Side-chain swaps in an antibody Fv designed against a bacterial protein

The target was a bacterial dinitrogenase iron-molybdenum cofactor biosynthesis domain-containing protein.

Target sequence: MKICLPTEGKNGLSEVVHNHFGSAKYFTIYDTSLKLIEIIKNDNEHHEHGSCNPVGSISKYNIDAIMTNGMGRRAVQKLNDDGIKVYLLDGNTVNEAIKNFETNKLTELTSENACGGHGCH

Starting Fv, with the heavy and light chains each numbered sequentially: VH: QVQLQQSGAELVKPGASVKISCKASGVSSTRYADNWVKQRPGKGLEWIGQINTGNGETNYNGKFKGKATLTADKSSSTAYMQLSSLSSEDSAVYFCARSPAGSEFIVLVYWGQGTSVTVSS VL: DIQMTQTTSSLSASLGDRVTISCRASQDIGNFLNWYQQKPDGTVKLLIYYASLHLSGVPSRFSGSGSGTDYSLTISNLEQEDIATYFCQQGDELPVTFGGGTKLEIK

Co-folded model of the target and the binder:
């Protein structure tokens, strides 16, 4: 299972998780079967609104899930339609978030519990 | 699990060229770069370069520019390294090794068995 | 280029011992350091990546530590199968560079 975390830099396990998935400078990808992390740069060809295509940036890495501090209902549904699960981040660092995931402590976002409209900004 | 199978040993004359193959097998969702590593007795390990298996983009160690040429055949999952203008200094074992493509962090996760090249008159 | 230094080229120890192999980078590499094992038959495998992380299937008696420029591989409870040469490698900058290797022998 491959899980994608938005990160502020490339410091690996100690790196700070970024609050907004689409505007992260990097993604840190964890493979739960191999126990391998990868660090990829988000495409920084942003439009003026900060993010162009966050799903397109990660689609070639065959991601099964993402972690985020919040996400709107439409975005969660679109990811779920593509077979990608969405989890609430728990932890300030990649290592903390991975540990919380491995102990099944993370809350899954669905269209039922995701933020409605614009209220999750 | 990915396995890398290299072509067999080569005995060649000075001034000739040789082409070593590295065939990947096994299903993986991770995209890779194929790296090549030279090992001479007493010289340790030297990275020659890498080729992205998806788009064919290459990076070379400056020491091997003009010596090594990296190519890949996506349809057969096979990478190649050609060594030109062989001299006794090219006598070594050559490894192929796979790293996750596009990662800011280069780690050689899977290794081939090595190919011995001997240059003698 | 980043120079990687393993000052100990060979090391002899007994079964069951604990050994530490050191590696130094010429500059801070941000924990982008990997350890490889090369068996006597020439086969190579990754043991430790990102200074301290294991892939699935790597025995727990292998551990990595360090940061910045100074890194170590520790092998506890040495077994006969641990006869090998151990290389460190930085993955921070191209060209990728390796330490000179530390050959471990069991007496």
């Amino acid at each position: 299972m491959k899980i994608c975390l938005p990160t502020e830099g490339k410091n690996g396990l100690s790196e700070v998780v970024h609050n907004h998935f689409g505007s992260a400078k990097y993604f840190t990808i964890y493979d739960t079967s191999l126990k391998l992390i990868e660090i990829i740069k988000n495409d920084n060809e942003h439009h003026e609104h900060g993010s162009c295509n966050p799903v397109g940036s990660i689609s070639k890495y065959n991601i099964d899930a993402i972690m985020t501090n919040g996400m709107g209902r439409r975005a969660v549904q679109k990811l779920n339609d593509d077979g990608i699960k969405v989890y609430l981040l728990d932890g300030n660092t990649v290592n903390e978030a991975i540990k919380n995931f491995e102990t099944n402590k993370l809350t899954e976002l669905t269209s039922e519990n995701a933020c409605g409209g614009h209220g999750c900004h | 699990q990915v396995q890398l199978q290299q072509s067999g040993a080569e005995l060649v004359k000075p001034g000739a060229s040789v082409k070593i193959s590295c065939k990947a097998s096994g299903v993986s969702s991770t995209r890779y770069a194929d790296n090549w590593v030279k090992q001479r007795p007493g010289k340790g390990l030297e990275w020659i370069g890498q080729i992205n298996t998806g788009n064919g983009e290459t990076n070379y160690n400056g020491k091997f520019k003009g010596k090594a040429t990296l190519t890949a055949d996506k349809s057969s999952s096979t990478a190649y390294m050609q060594l030109s203008s062989l001299s006794s200094e090219d006598s070594a074992v050559y490894f192929c090794a796979r790293s996750p493509a596009g990662s800011e962090f280069i780690v050689l996760v899977y290794w081939g068995q090595g190919t011995s090249v001997t240059v003698s008159s | 280029d980043i120079q990687m230094t393993q000052t100990t080229s060979s090391l002899s120890a007994s079964l069951g011992d604990r050994v530490t192999i050191s590696c130094r980078a010429s500059q801070d590499i941000g924990n982008f350091l990997n350890w490889y094992q090369q068996k006597p038959d020439g086969t190579v495998k990754l043991l430790i990546y990102y200074a301290s992380l294991h892939l699935s299937g790597v025995p727990s008696r292998f551990s990595g530590s360090g940061s910045g420029t100074d890194y170590s591989l520790t092998i506890s409870n040495l077994e006969q199968e641990d006869i090998a040469t151990y290389f460190c490698q930085q993955g921070d900058e191209l060209p990728v560079t390796f330490g000179g290797g530390t050959k471990l022998e069991i007496k």

All structures and outcomes below came from computational prediction, and none was confirmed by experiment.

The first candidate carried heavy P100D in CDR-H3, where the proline rested against target E38. It scored far below the starting design, which remained the current lead. No reliable binding pose emerged, plausibly because aspartate brought a negative charge next to the glutamate and removed the proline's restraint on the loop.

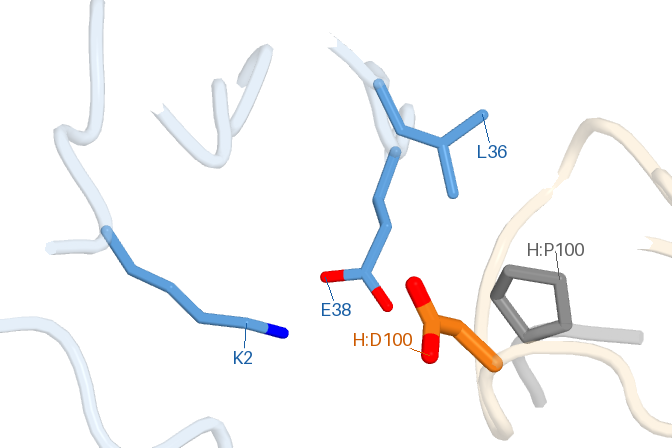
Heavy P100D near target K2, L36 and E38, with the old side chain gray, the new one orange and target residues blue. Each close-up shows one of several predicted models, with close polar atoms joined by dashes; the text goes by what most predictions agree on, which may be fewer bonds.

Light Y50R replaced a CDR-L2 tyrosine that lay against target N11 and G12 and hydrogen-bonded to their backbone. The candidate ranked lower than the current lead and could not be placed with confidence. A flat ring probably suited this target loop better than a flexible, charged chain.

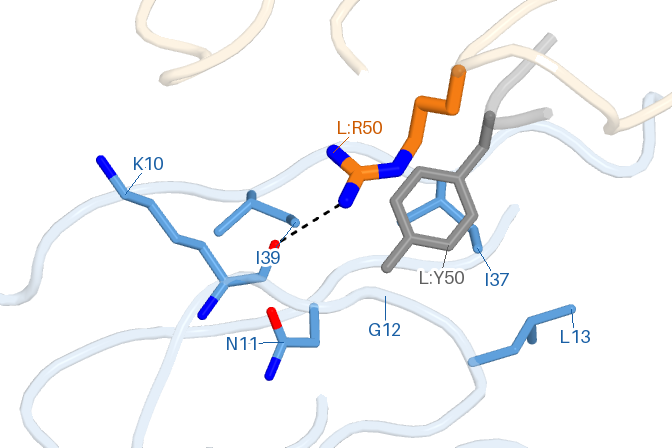
Light Y50R with target K10, N11, G12, L13, I37 and I39.

In the same CDR, light L53I altered a leucine that touched target L13 and I37. This swap scored below the current lead. Isoleucine kept both contacts, heavy R31 reached target Y61, and light Y49 gained a hydrogen bond to the target L36 backbone, while heavy S29 lost its bond to target N62. These shifts did not clearly explain the decline.

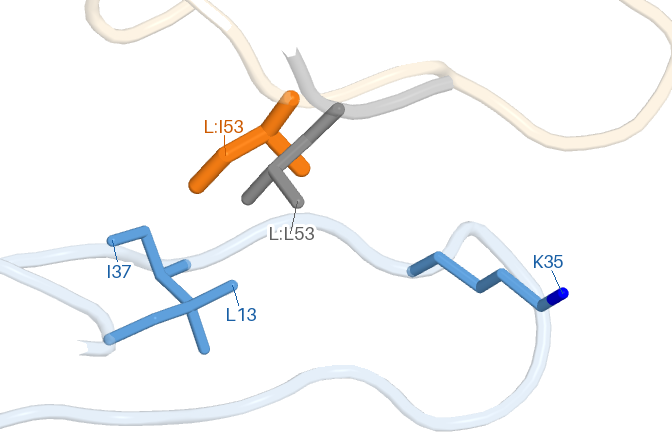
Light L53I beside target L13, K35 and I37.

Light L55E put glutamate in place of a leucine in contact with target L36. The result ranked far lower than the current lead, and its pose was uncertain. Burying a charge against a hydrophobic side chain was the likely cost.

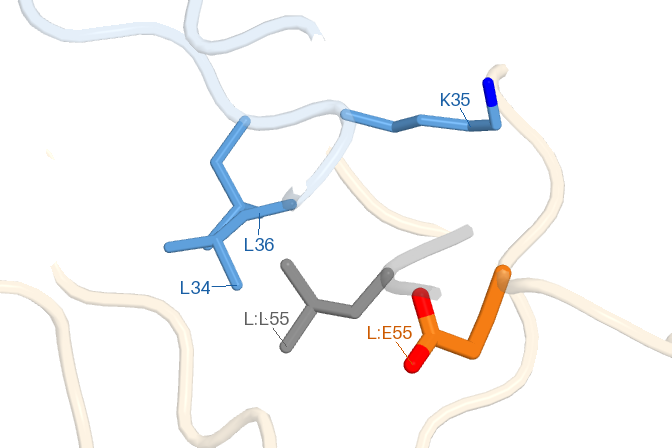
Light L55E with target L34, K35 and L36.

Heavy R31L removed a positive charge in CDR-H1 that sat close to another on target K60. It scored about level with the current lead and was not kept. Leucine only grazed K60, and relieving the apparent repulsion seemed insufficient by itself.

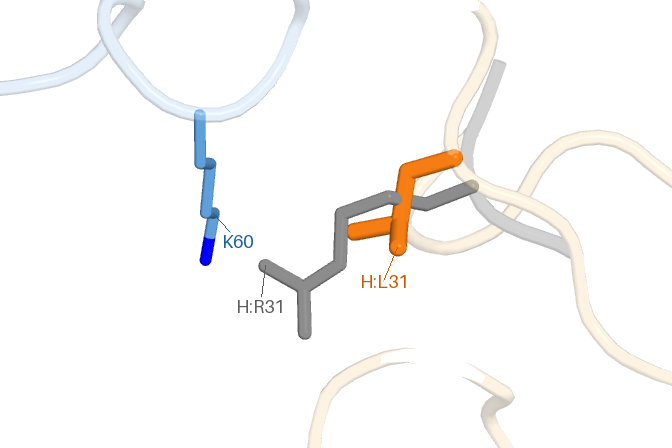
Heavy R31L next to target K60.

Heavy V109N changed a CDR-H3 valine that also leaned on target L36. The candidate scored far below the current lead, with no dependable pose. As with light L55E, the result suggested that L36 needed nonpolar neighbors, since a polar group there would give up water with little in return.

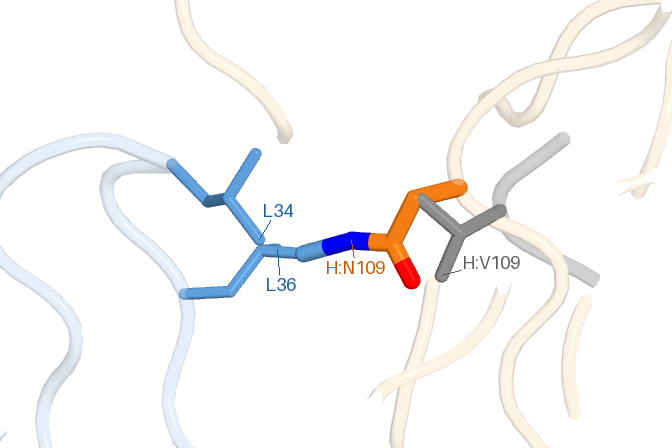
Heavy V109N near target L34 and L36.

Light L53P returned to the leucine lying against target L13 and I37. It ranked far lower than the current lead and gave no trustworthy complex. Proline may have distorted CDR-L2, and the isoleucine result likewise implied that leucine's particular shape mattered beyond its hydrophobicity.

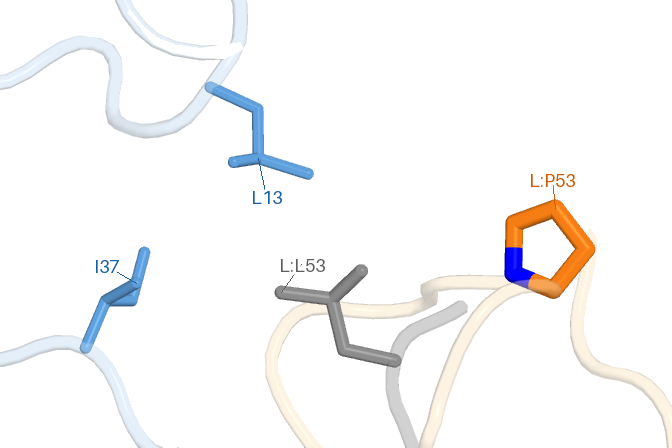
Light L53P laid onto the earlier design's pose, with target L13 and I37.

Heavy G102K/S103T altered adjacent CDR-H3 residues. The glycine had brushed target I39, I40 and Y61, and the serine had hydrogen-bonded to the I39 backbone. Together the swaps scored far below the current lead. The binding geometry was unresolved, and the effect of the added charge could not be separated from possible crowding by threonine.

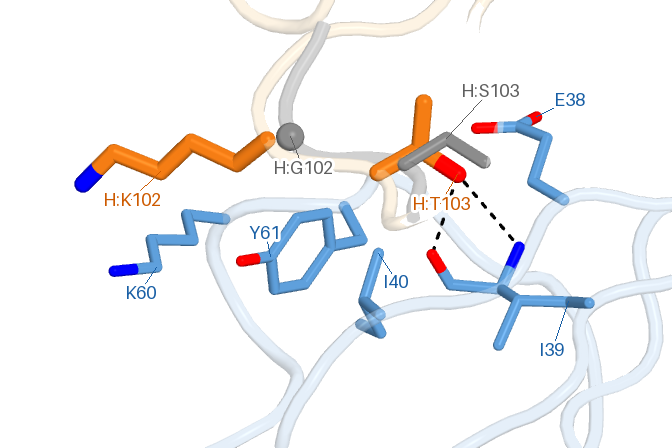
Heavy G102K/S103T with target E38, I39, I40, K60 and Y61.

Heavy G102Y replaced only the glycine, with its faint contacts to target I39, I40 and Y61. This candidate ranked higher and became the current lead. The tyrosine settled against Y61 on a target helix, and heavy S103 gained contact with target E38. The ring probably filled space that glycine had left open.

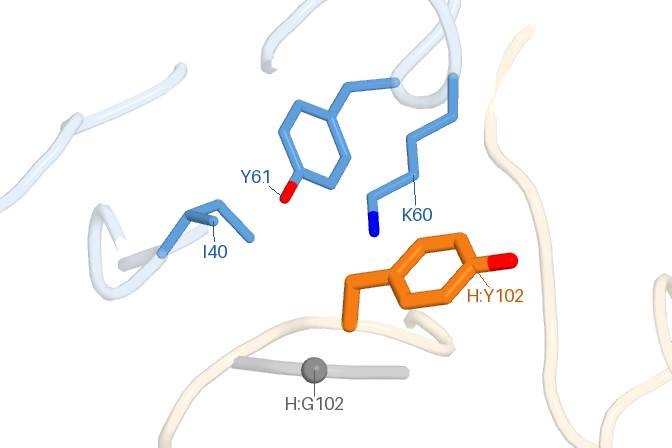
Heavy G102Y beside target I40, K60 and Y61.

Light S52D changed a CDR-L2 serine with no persistent target contact. The ranking was essentially unchanged, and the current lead was retained. Aspartate also stayed clear of the target, consistent with a position outside the interface.

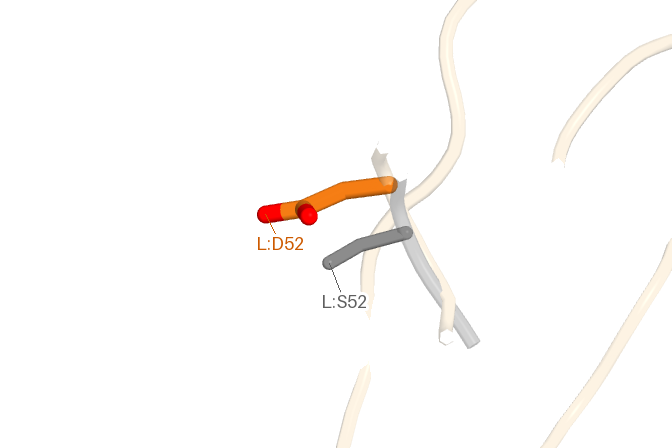
Light S52D, with no target residue near enough to draw.

Heavy R31G removed the arginine side chain, which in the current lead hydrogen-bonded to the backbone of target K60. The swap scored above that design and was carried forward. Glycine bonded to K60 backbone to backbone, heavy T30 came against target K60 and N62, and light L55 reached target L34, although heavy S29 lost its bond to N62. Because leucine had also removed the charge without benefit, albeit in an earlier lead, glycine's small size or flexibility was the likelier cause.

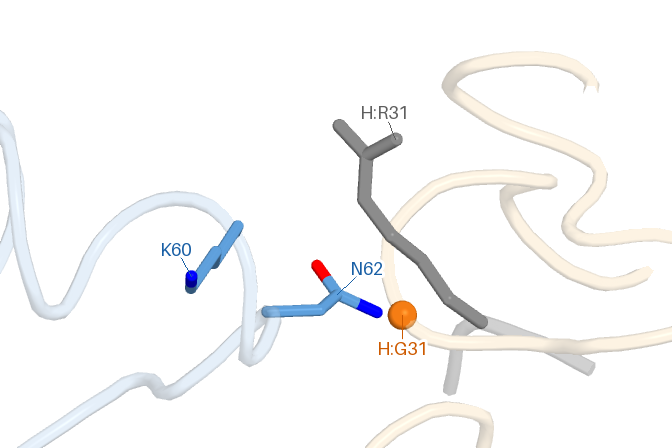
Heavy R31G with target K60 and N62.

Heavy T30N exchanged the neighboring threonine, now resting on target K60 and N62. It ranked about even with the current lead and was set aside. Asparagine made only a glancing contact with N62, so the threonine's packing apparently contributed little.

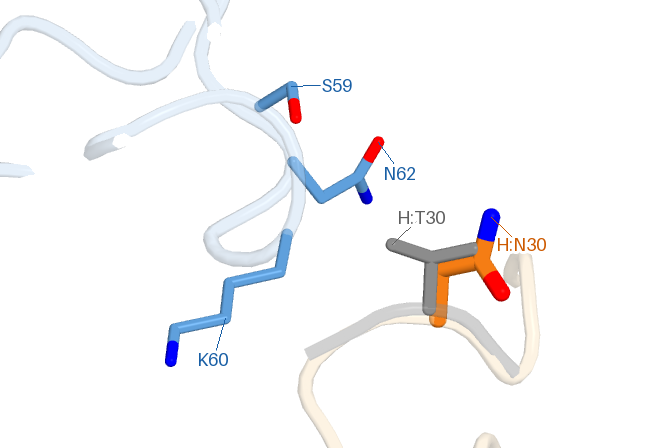
Heavy T30N near target S59, K60 and N62.

Heavy E104W replaced a CDR-H3 glutamate that touched target I39 and shared a main-chain hydrogen bond with it. The candidate scored below the current lead. Tryptophan preserved both interactions, and both it and light F32 gained contact with target K10, so the contacts did not account for the drop. Losing a negative charge near target K10 and K41 may have outweighed the extra packing.

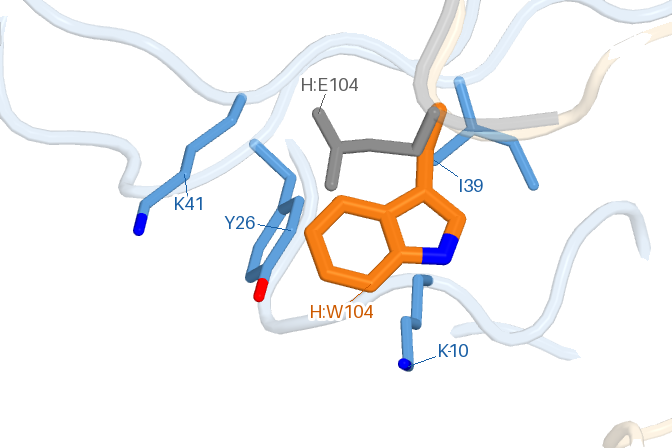
Heavy E104W with target K10, Y26, I39 and K41.

Heavy F105L/light S56T changed both chains. The phenylalanine had no lasting target contact, whereas the serine lay against target L34 and hydrogen-bonded to the backbones of S33 and L34. The pair ranked higher and became the current lead. Threonine kept those interactions and added a side-chain hydrogen bond to the L34 backbone, while heavy L105 remained off the target. Heavy E104 gained contact with target K10, light F32 met target K10 and I39, and heavy T30 lost its packing on target K60 and N62. The added bond or a subtle adjustment of CDR-H3 could have helped, but neither swap was tested alone.

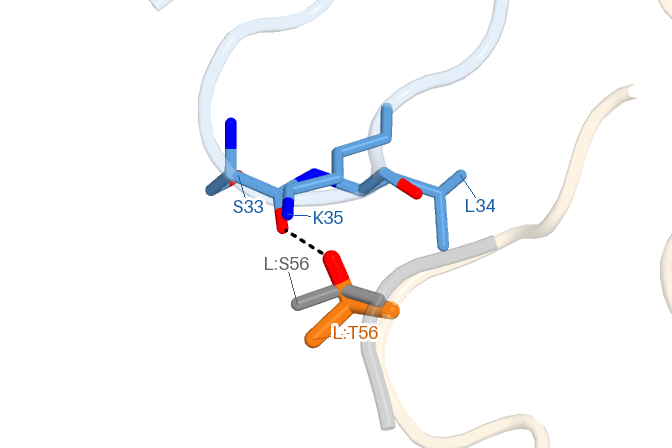
Light S56T beside target S33, L34 and K35.

Heavy Y102R/light L55K placed positive charges where the tyrosine met target K60 and Y61 and the leucine met target L34 and L36. This candidate scored far below the current lead, and no credible pose was found. Arginine may have been repelled by K60, and lysine may have suited the hydrophobic patch as poorly as glutamate had, but their separate effects were unknown.

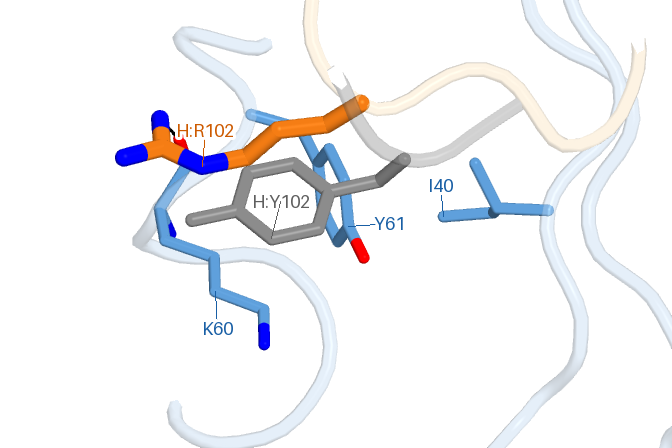
Heavy Y102R with target I40, K60 and Y61.

The best design overall carried heavy R31G/G102Y/F105L and light S56T. It ranked far higher than the starting design, and its interface was predicted with confidence.

Final Fv: VH: QVQLQQSGAELVKPGASVKISCKASGVSSTGYADNWVKQRPGKGLEWIGQINTGNGETNYNGKFKGKATLTADKSSSTAYMQLSSLSSEDSAVYFCARSPAYSELIVLVYWGQGTSVTVSS VL: DIQMTQTTSSLSASLGDRVTISCRASQDIGNFLNWYQQKPDGTVKLLIYYASLHLTGVPSRFSGSGSGTDYSLTISNLEQEDIATYFCQQGDELPVTFGGGTKLEIK

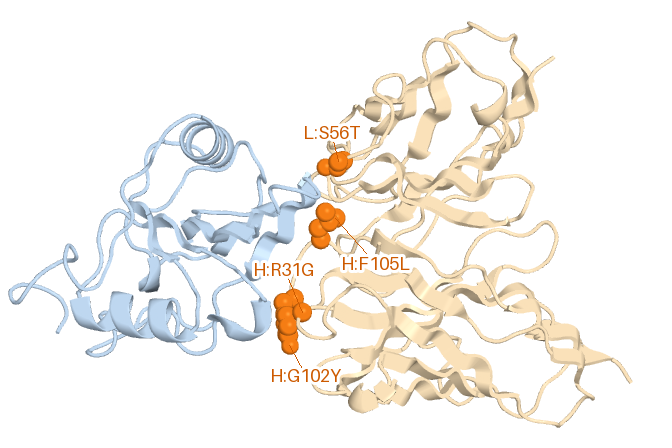
The whole final complex, with the target pale blue, the binder pale orange and side chains that differ from the start as orange spheres.

Taken together, the predictions favored nonpolar cover for target L13, L34, L36 and I37, supplied by leucines at light 53 and 55 and valine at heavy 109. Around this patch, light Y49, Y50 and T56 combined packing with hydrogen bonds to the target backbone, and light F32 lay against target K10 and I39. In heavy CDR-H3, the preferred residues were proline at 100 against target E38, an aromatic ring at 102 against target Y61, and serine at 103 and glutamate at 104 along the target I39 backbone. Glycine suited heavy 31, beside target K60. Predicted binding suffered with charged or polar residues against target L36, an acid beside target E38, isoleucine or proline at light 53, arginine at light 50 and tryptophan at heavy 104. A positive charge at heavy 102 also appeared best avoided, although it was only tried alongside other swaps.